# A minibinder against the heme NO-binding protein of Alphaproteobacteria

The surface that this binder covers on its target, a heme NO-binding protein from Alphaproteobacteria, runs from a group of helices rich in polar and charged side chains, across largely hydrophobic strands, to neighboring loops. The binder has 82 residues and meets this surface mainly with its third helix, supported by its second.

Target sequence: MHGLINRAIQNFLRDTYGGSLWVGVVRHAALDFDTFEPMLSYDPALTDRVIGAATALLSRPRETLLEDLGTYLVSHPNVEALRRLLRFGGIGFADFLHSLEELPGRGRLAVPDLDLPALDLSETGPDSFCLRCRSVLPGAGHVMVGLLRAMADDYGALVLLDHEGEEDGAEIIAIRLLARDFAEGRRFDLALARGA

Starting binder: SNRRRKLTEEEFEEGRRFFRSLAREGREYDSPALVEKARALERFLEAKWAAGEATPEELKAARAQGRTFAFRALIFPGRIRR

Predicted complex (target, then binder):
């Protein structure tokens, strides 16, 4: 597992639940260190131990914790760099969905060997989609649910997201766009929204 | 068969209370963005209910997005949608 992925999880846990939780995770997961180094590679089992420790200490379902991680990743303090990457997908949430398959490739241009999920989007009907997610991280589909819900929020769209389990080694996410513009998301997306 | 049942009055009122609770949280933590989002979600639900079109799926989606927005607004104050 790339150290940047593990560092992002560490930062998520510390920023969301506090430094004392992170200390508890280090102990519970039996880590020999208290900080992931971004330039190192780690055993994927170590990542699973960290997530498992957090679920135990917080008494939170793994799925819920992973959704919160997905939400955190698109709410990071450096939102403008990530927003530029995400906005290359167009002006609406549906256009953003079609750009998702390219995001792992774009991330790997910046950081070779980054353990990003393989994503395959298909249309299953009007305003209905199926996202297939393959990753070395079990439950990465729940991370995608949290990310997608936060992005729908940014676009002012209402979306129904259902994690439908795993098929042929891919996690399946059913996506239904229930309202394209029920809130003035463009106003919130344009950096001027705070004056409203 | 009808796969999309409508909300009951009890489900609708629970949904309204949920969004009002989010708006109160937004005021408590001085987040105007959360207050406005919670009110927008409540108005969406009310419009669907008044039209006789509100469904459990729409309520589920609206509640989930309300919690997601609250997470973002309260964990990253002043940074949401910047």
């Amino acid at each position: 597992m790339h150290g940047l992925i593990n560092r992002a999880i560490q930062n998520f846990l510390r920023d969301t639940y506090g430094g004392s939780l992170w200390v508890g995770v280090v102990r519970h997961a039996a880590l020999d260190f208290d900080t992931f180094e971004p330039m190192l590679s780690y055993d994927p089992a170590l990542t699973d131990r960290v997530i498992g420790a957090a679920t135990a200490l917080l008494s939170r379902p793994r799925e819920t914790l992973l959704e919160d991680l997905g939400t955190y990743l698109v709410s990071h303090p450096n939102v403008e760099a990530l927003r530029r990457l995400l906005r290359f997908g167009g002006i609406g949430f549906a256009d953003f969905l079609h750009s998702l398959e390219e995001l792992p490739g774009r991330g790997r241009l910046a950081v070779p060997d980054l353990d990003l999920p393989a994503l395959d989007l298909s249309e299953t009907g009007p305003d209905s989609f199926c996202l297939r997610c393959r990753s070395v991280l079990p439950g990465a589909g729940h991370v995608m649910v949290g990310l997608l819900r936060a992005m729908a929020d940014d676009y002012g769209a209402l979306v129904l997201l259902d994690h439908e389990g795993e098929e042929d080694g891919a996690e399946i996410i059913a996506i239904r766009l229930l309202a394209r513009d029920f809130a003035e998301g463009r106003r919130f997306d344009l950096a001027l929204a705070r004056g409203a | 068969s009808n796969r999309r049942r409508k909300l009951t009055e009890e489900e609708f009122e629970e949904g309204r209370r949920f969004f009002r609770s989010l708006a109160r949280e937004g005021r408590e933590y001085d987040s105007p963005a959360l207050v406005e989002k919670a009110r927008a979600l409540e108005r969406f639900l009310e419009a669907k209910w008044a039209a006789g079109e509100a469904t459990p799926e729409e309520l589920k989606a609206a509640r989930a997005q309300g919690r997601t927005f609250a997470f973002r607004a309260l964990i990253f104050p002043g940074r949401i949608r910047r």

Nothing here is measured: all structures and effects on binding are computed. Each step edits the parent, meaning the best design so far, and is compared with it.

## The binder's tail and the middle of helix 3

Step 1 makes the edit R81N, and predicted binding is about the same. Position 81 lies in the binder's C-terminal tail, where neither arginine nor asparagine holds a steady contact. Binder F71 loses its packing against target Y72, at no apparent cost. The starting design remains the parent.

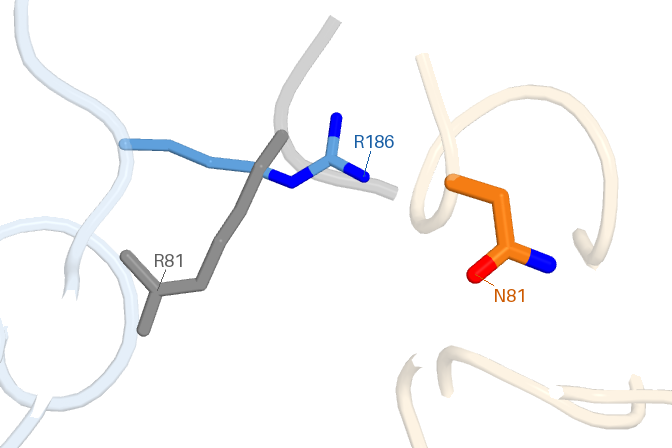
R81N near target R186, with the old binder overlaid on the new pose, the old side chain in gray, the new one in orange and the target in blue. These views use one predicted model apiece and draw its polar contacts as dashes; the text follows the consensus of the predictions, so the two can differ.

Step 2 tries G78L, and computed binding holds level. Leucine adds bulk and restricts the tail's backbone, but like the glycine it finds no lasting partner on the target.

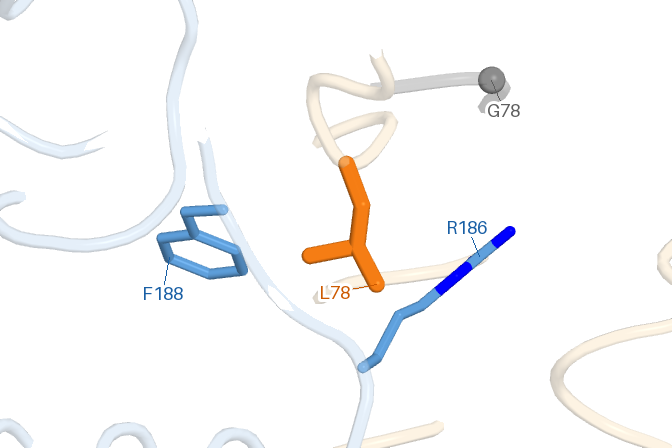
G78L in overlay, with target R186 and F188.

Step 3 pairs A64Q with R81M and roughly ties with the parent by the score. Glutamine 64, in helix 3, lies against target R149 as alanine does, while methionine 81 stays free of the target. Binder F44 picks up target A179, without a net benefit.

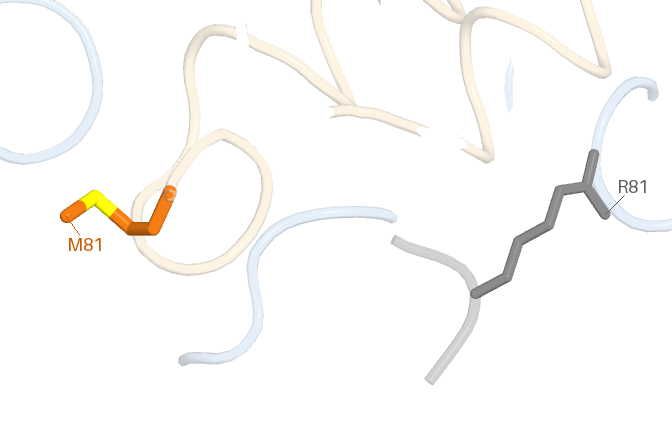
R81M in overlay, with no target residue near enough to draw.

With R79L in step 4, the design is about as likely to bind, by the model. The tail arginine rests on target P77, whereas leucine gives up that contact and the pose shifts. The contact therefore seems dispensable.

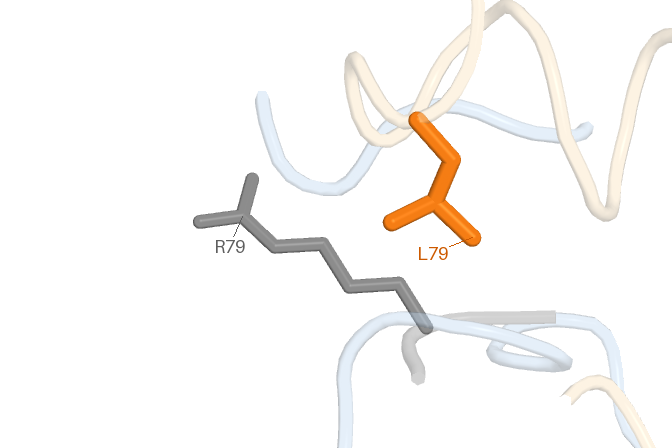
R79L in overlay, with no target residue within drawing range.

## Helix 3 and its neighbors across the target's helices and strands

Step 5 combines A61G and R72G, and predicted binding is weaker. In the parent, binder A61 sits on target L158 and L160. Binder R72 lies along target T71 and A150, hydrogen-bonds to S75 and the A150 backbone, and forms a salt bridge with D154. Both glycines only graze the target, and glycine also tends to destabilize a helix. This step cannot divide the loss between the two edits.

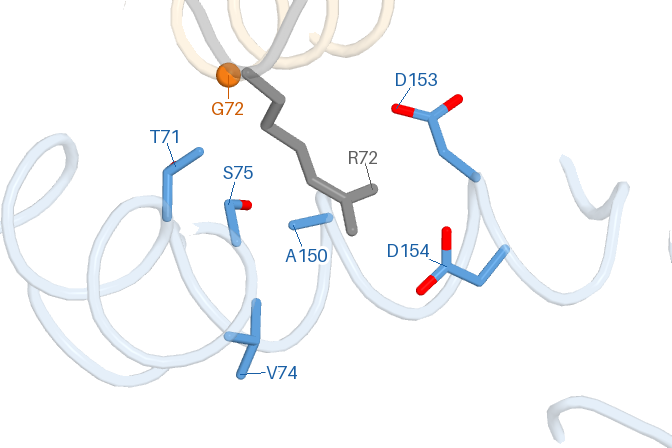
R72G among target T71, S75, A150, D153 and D154.

Step 6, A64L, leaves computed binding essentially unchanged. Leucine leans on target R149 just as alanine and glutamine do, which suggests that position 64 has room for a larger side chain but little use for one.

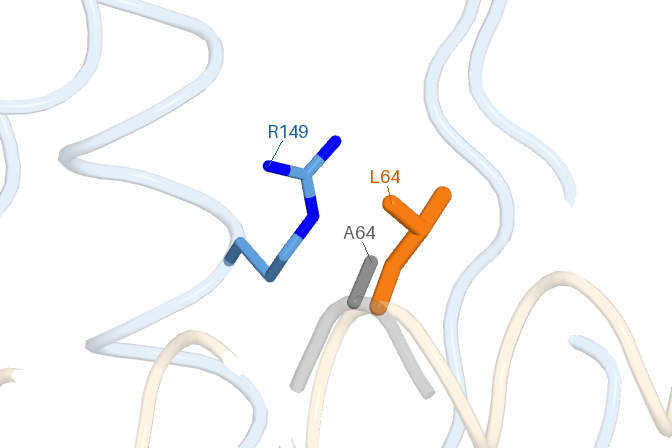
A64L beside target R149.

Step 7 brings L41Y and T68S, and the result is inferior by the score. In helix 2, binder L41 packs against target F182, while the tyrosine meets L158 in a shifted pose. In helix 3, serine 68 keeps target R149 and adds a hydrogen bond to T71, but lacks threonine's contact with A150. Either change in nonpolar packing could be responsible.

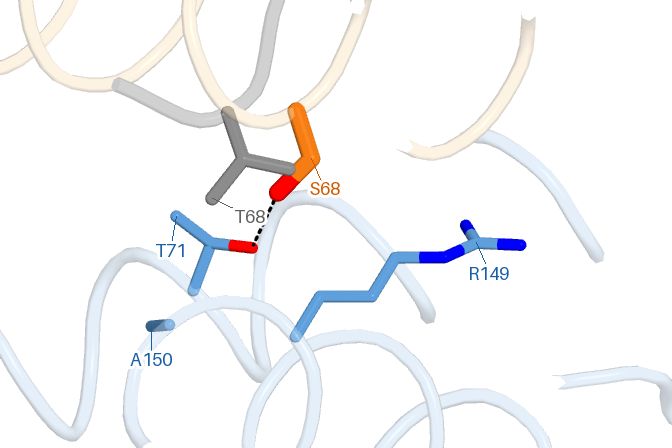
T68S with target T71, R149 and A150.

Step 8 makes R72N alone, and computed binding goes down sharply. Asparagine keeps the hydrogen bond to target S75 but loses the D154 salt bridge, the bond to the A150 backbone and the packing on T71 and A150. This site appears to need arginine's combination of reach, positive charge and hydrogen-bond donors.

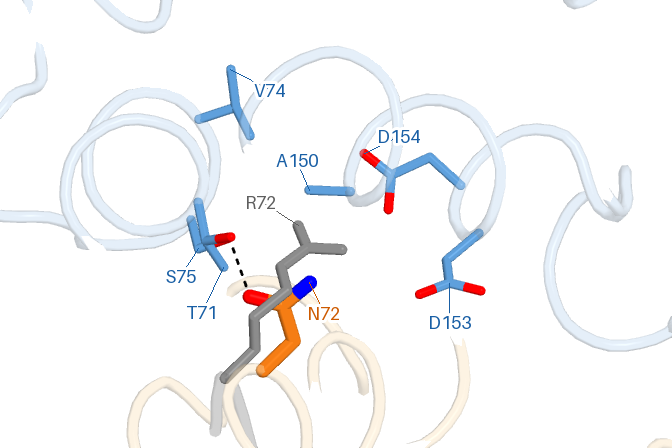
R72N facing target T71, S75, A150, D153 and D154.

After G78Q in step 9, predicted binding hardly differs. Unlike glycine, the glutamine reaches target P77, but this contact from the tail seems to add little.

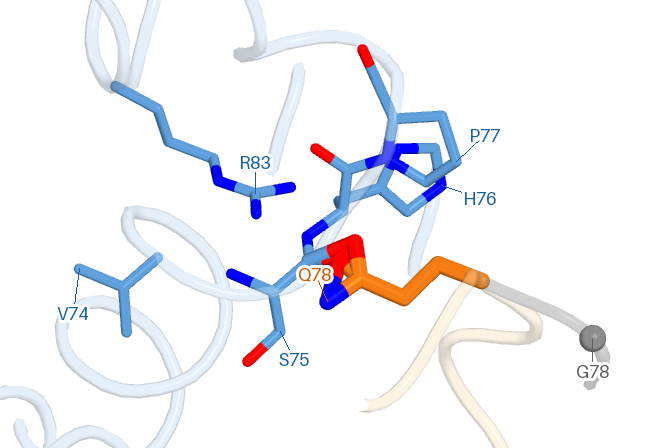
G78Q in overlay, near target S75, H76, P77 and R83.

Step 10 introduces F71W, which is on a par with the parent by the score. The helix 3 phenylalanine touches target T16, D68, T71 and Y72, and tryptophan retains only T16 and D68. Its larger ring may make up for the narrower set of partners.

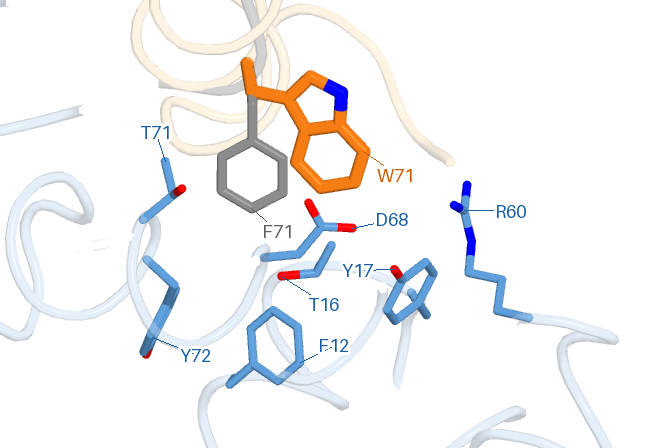
F71W with target T16, Y17, D68, T71 and Y72.

Step 11, A61F, makes the design far less likely to bind, by the model. Where alanine fits against target L158 and L160, phenylalanine lies on L160 and L161, and the pose shifts. Some new packing appears elsewhere, but binder K60 loses target L160 and D162, and binder F71 loses target T71. The ring is probably too large to let helix 3 keep its seat on the strand.

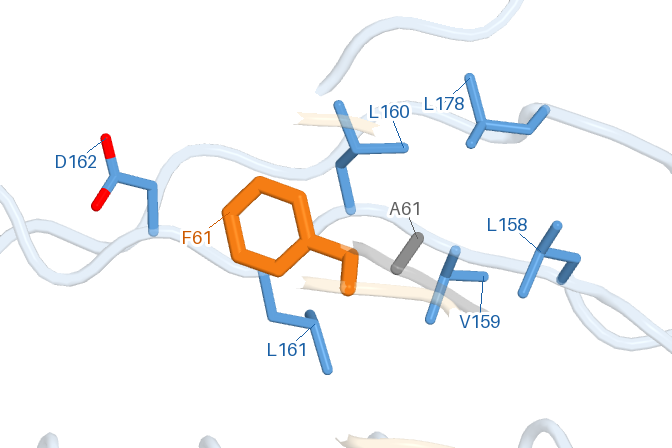
A61F against target L158 through D162, and L178.

Step 12 joins A61V to R81E, and predicted binding is much weaker. Valine adds target V159 and L178 to alanine's partners, yet binder K60 again parts from target L160 and D162. Glutamate 81 has no steady contact. The edits are not separated, but the earlier tolerance at 81 and the result for A61F point toward crowding at 61. The parent is still the starting design.

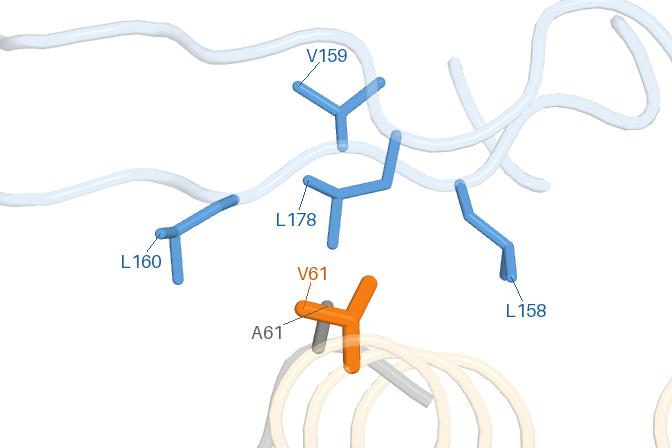
A61V with target L158, V159, L160 and L178.

## The two ends of the interface

Step 13 makes F76L, and computed binding goes up. Near the end of helix 3, phenylalanine contacts target Y72, S75 and P77, while leucine keeps only Y72. The pose shifts, and binder F71 leaves target Y72. These losses do not explain the gain, though the smaller side chain may let the helix settle more favorably. The F76L design becomes the parent.

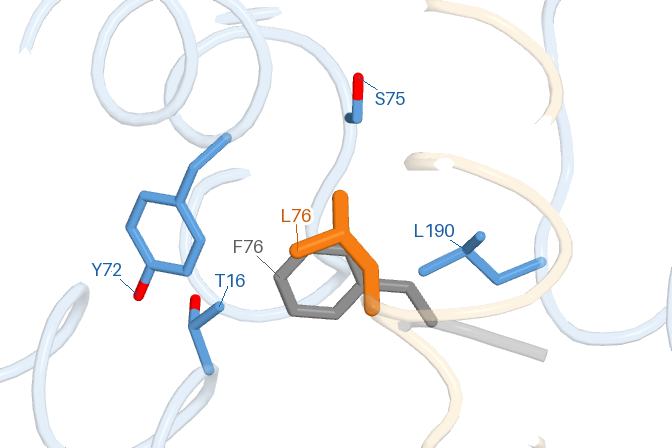
F76L in overlay, with target T16, Y72, S75 and L190.

Step 14 tries K60E, which is superior by the score. Both side chains pack against target L160, but lysine's salt bridge with D162 gives way to two negative charges close together, ordinarily a penalty. Meanwhile binder R3, in the N-terminal loop, forms its own bridge to target D162, and binder F69 and R72 lose contacts with target D153. The new pairing may outweigh these costs. K60E is carried forward with F76L.

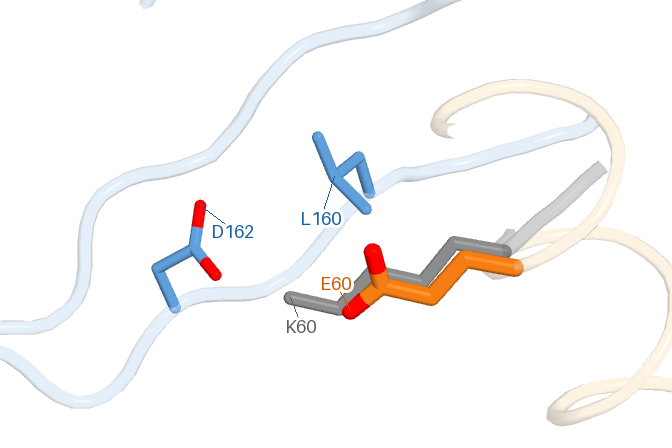
K60E next to target L160 and D162.

With R3F in step 15, predicted binding is weaker. Phenylalanine cannot replace the salt bridge to target D162 and finds no other stable contact. Binder E60 also moves off target L160 and D162, while binder F69 and R72 regain target D153. The result supports the inference that binder R3 contributes to the parent's advantage, and arginine stays.

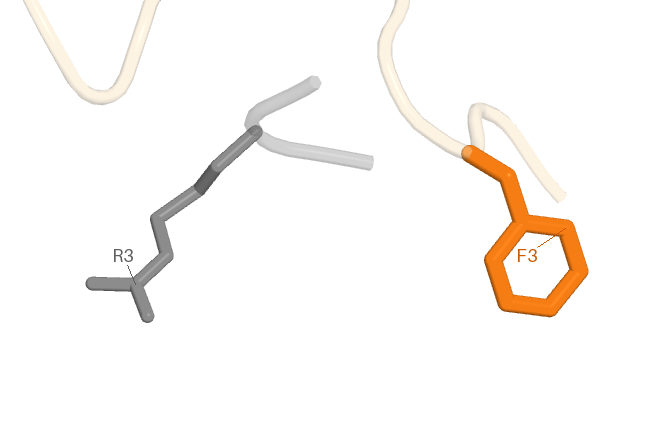
R3F in overlay, with no target residue close enough to show.

## Around target D153 and F182

Step 16 makes F69S, with no clear change in computed binding. In the parent, this helix 3 phenylalanine rests on target F188, whereas serine hydrogen-bonds to D153. Elsewhere, binder K37 and R72 gain hydrogen bonds to the target backbone, while binder Q65 loses one and binder L76 leaves target Y72. The gains and losses may cancel, and the edit is not kept.

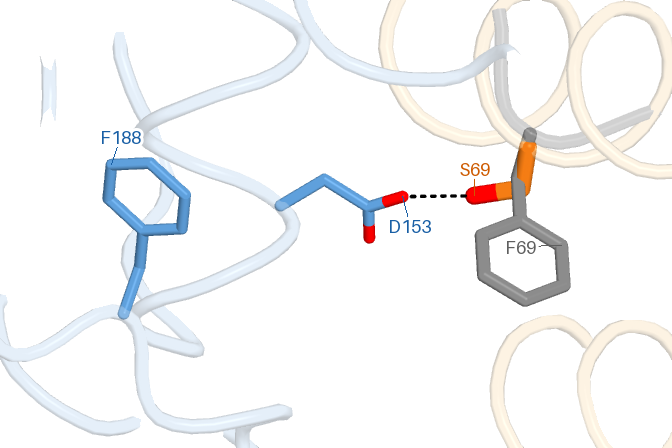
F69S with target D153 and F188.

Step 17 combines K37F and E58I, and the design is more likely to bind, by the model. In helix 2, phenylalanine 37 gives up lysine's salt bridge to target D153 but still packs there, and it also reaches F182. Position 58, in helix 3, only brushes target L158 and L178 as either glutamate or isoleucine. Binder F69 gains packing on target D153 and L190, and its backbone hydrogen-bonds to D153. The added aromatic contact could help, as could removing a charge near the target's leucines, but neither edit is tested alone. Both are kept.

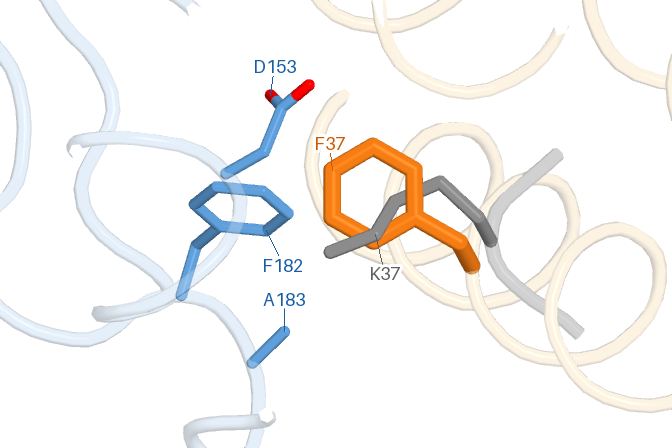
K37F with target D153, F182 and A183.

## The whole interface

The best design of the series comes from step 17 and carries K37F, E58I, K60E and F76L. Its predicted binding is much stronger than that of the start, and its interface is modelled with confidence.

Final binder: SNRRRKLTEEEFEEGRRFFRSLAREGREYDSPALVEFARALERFLEAKWAAGEATPEILEAARAQGRTFAFRALILPGRIRR

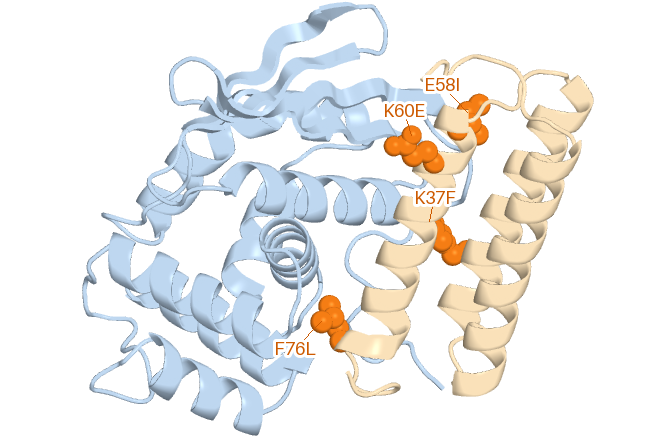
The final complex, with the target in pale blue, the binder in pale orange and the side chains that differ from the start as orange spheres.

Against this target, the predictions favor a closely seated helix 3 with a long, positive side chain at binder position 72, where arginine reaches target S75, A150 and D154. They favor alanine at 61, against target L158 and L160. Between these, the best design keeps binder Q65 bonded to the target backbone and binder T68 against target R149 and A150. Hydrophobic side chains at binder 37, 41 and 44 cover target F182, although F37 is favored only as part of a pair with I58. At the ends of the interface, the model prefers leucine to phenylalanine at binder 76, and glutamate at 60 with arginine at 3 available to pair with target D162.

The predictions argue against added bulk at binder 61, a short neutral residue at 72, phenylalanine at 3, and L41Y together with T68S. They are largely indifferent to the edits tried at 64, 69, 71, 78 and 79, and to neutral replacements at 81. Overall, they appear to reward side chains that fit the available space more than those that simply touch more of the target.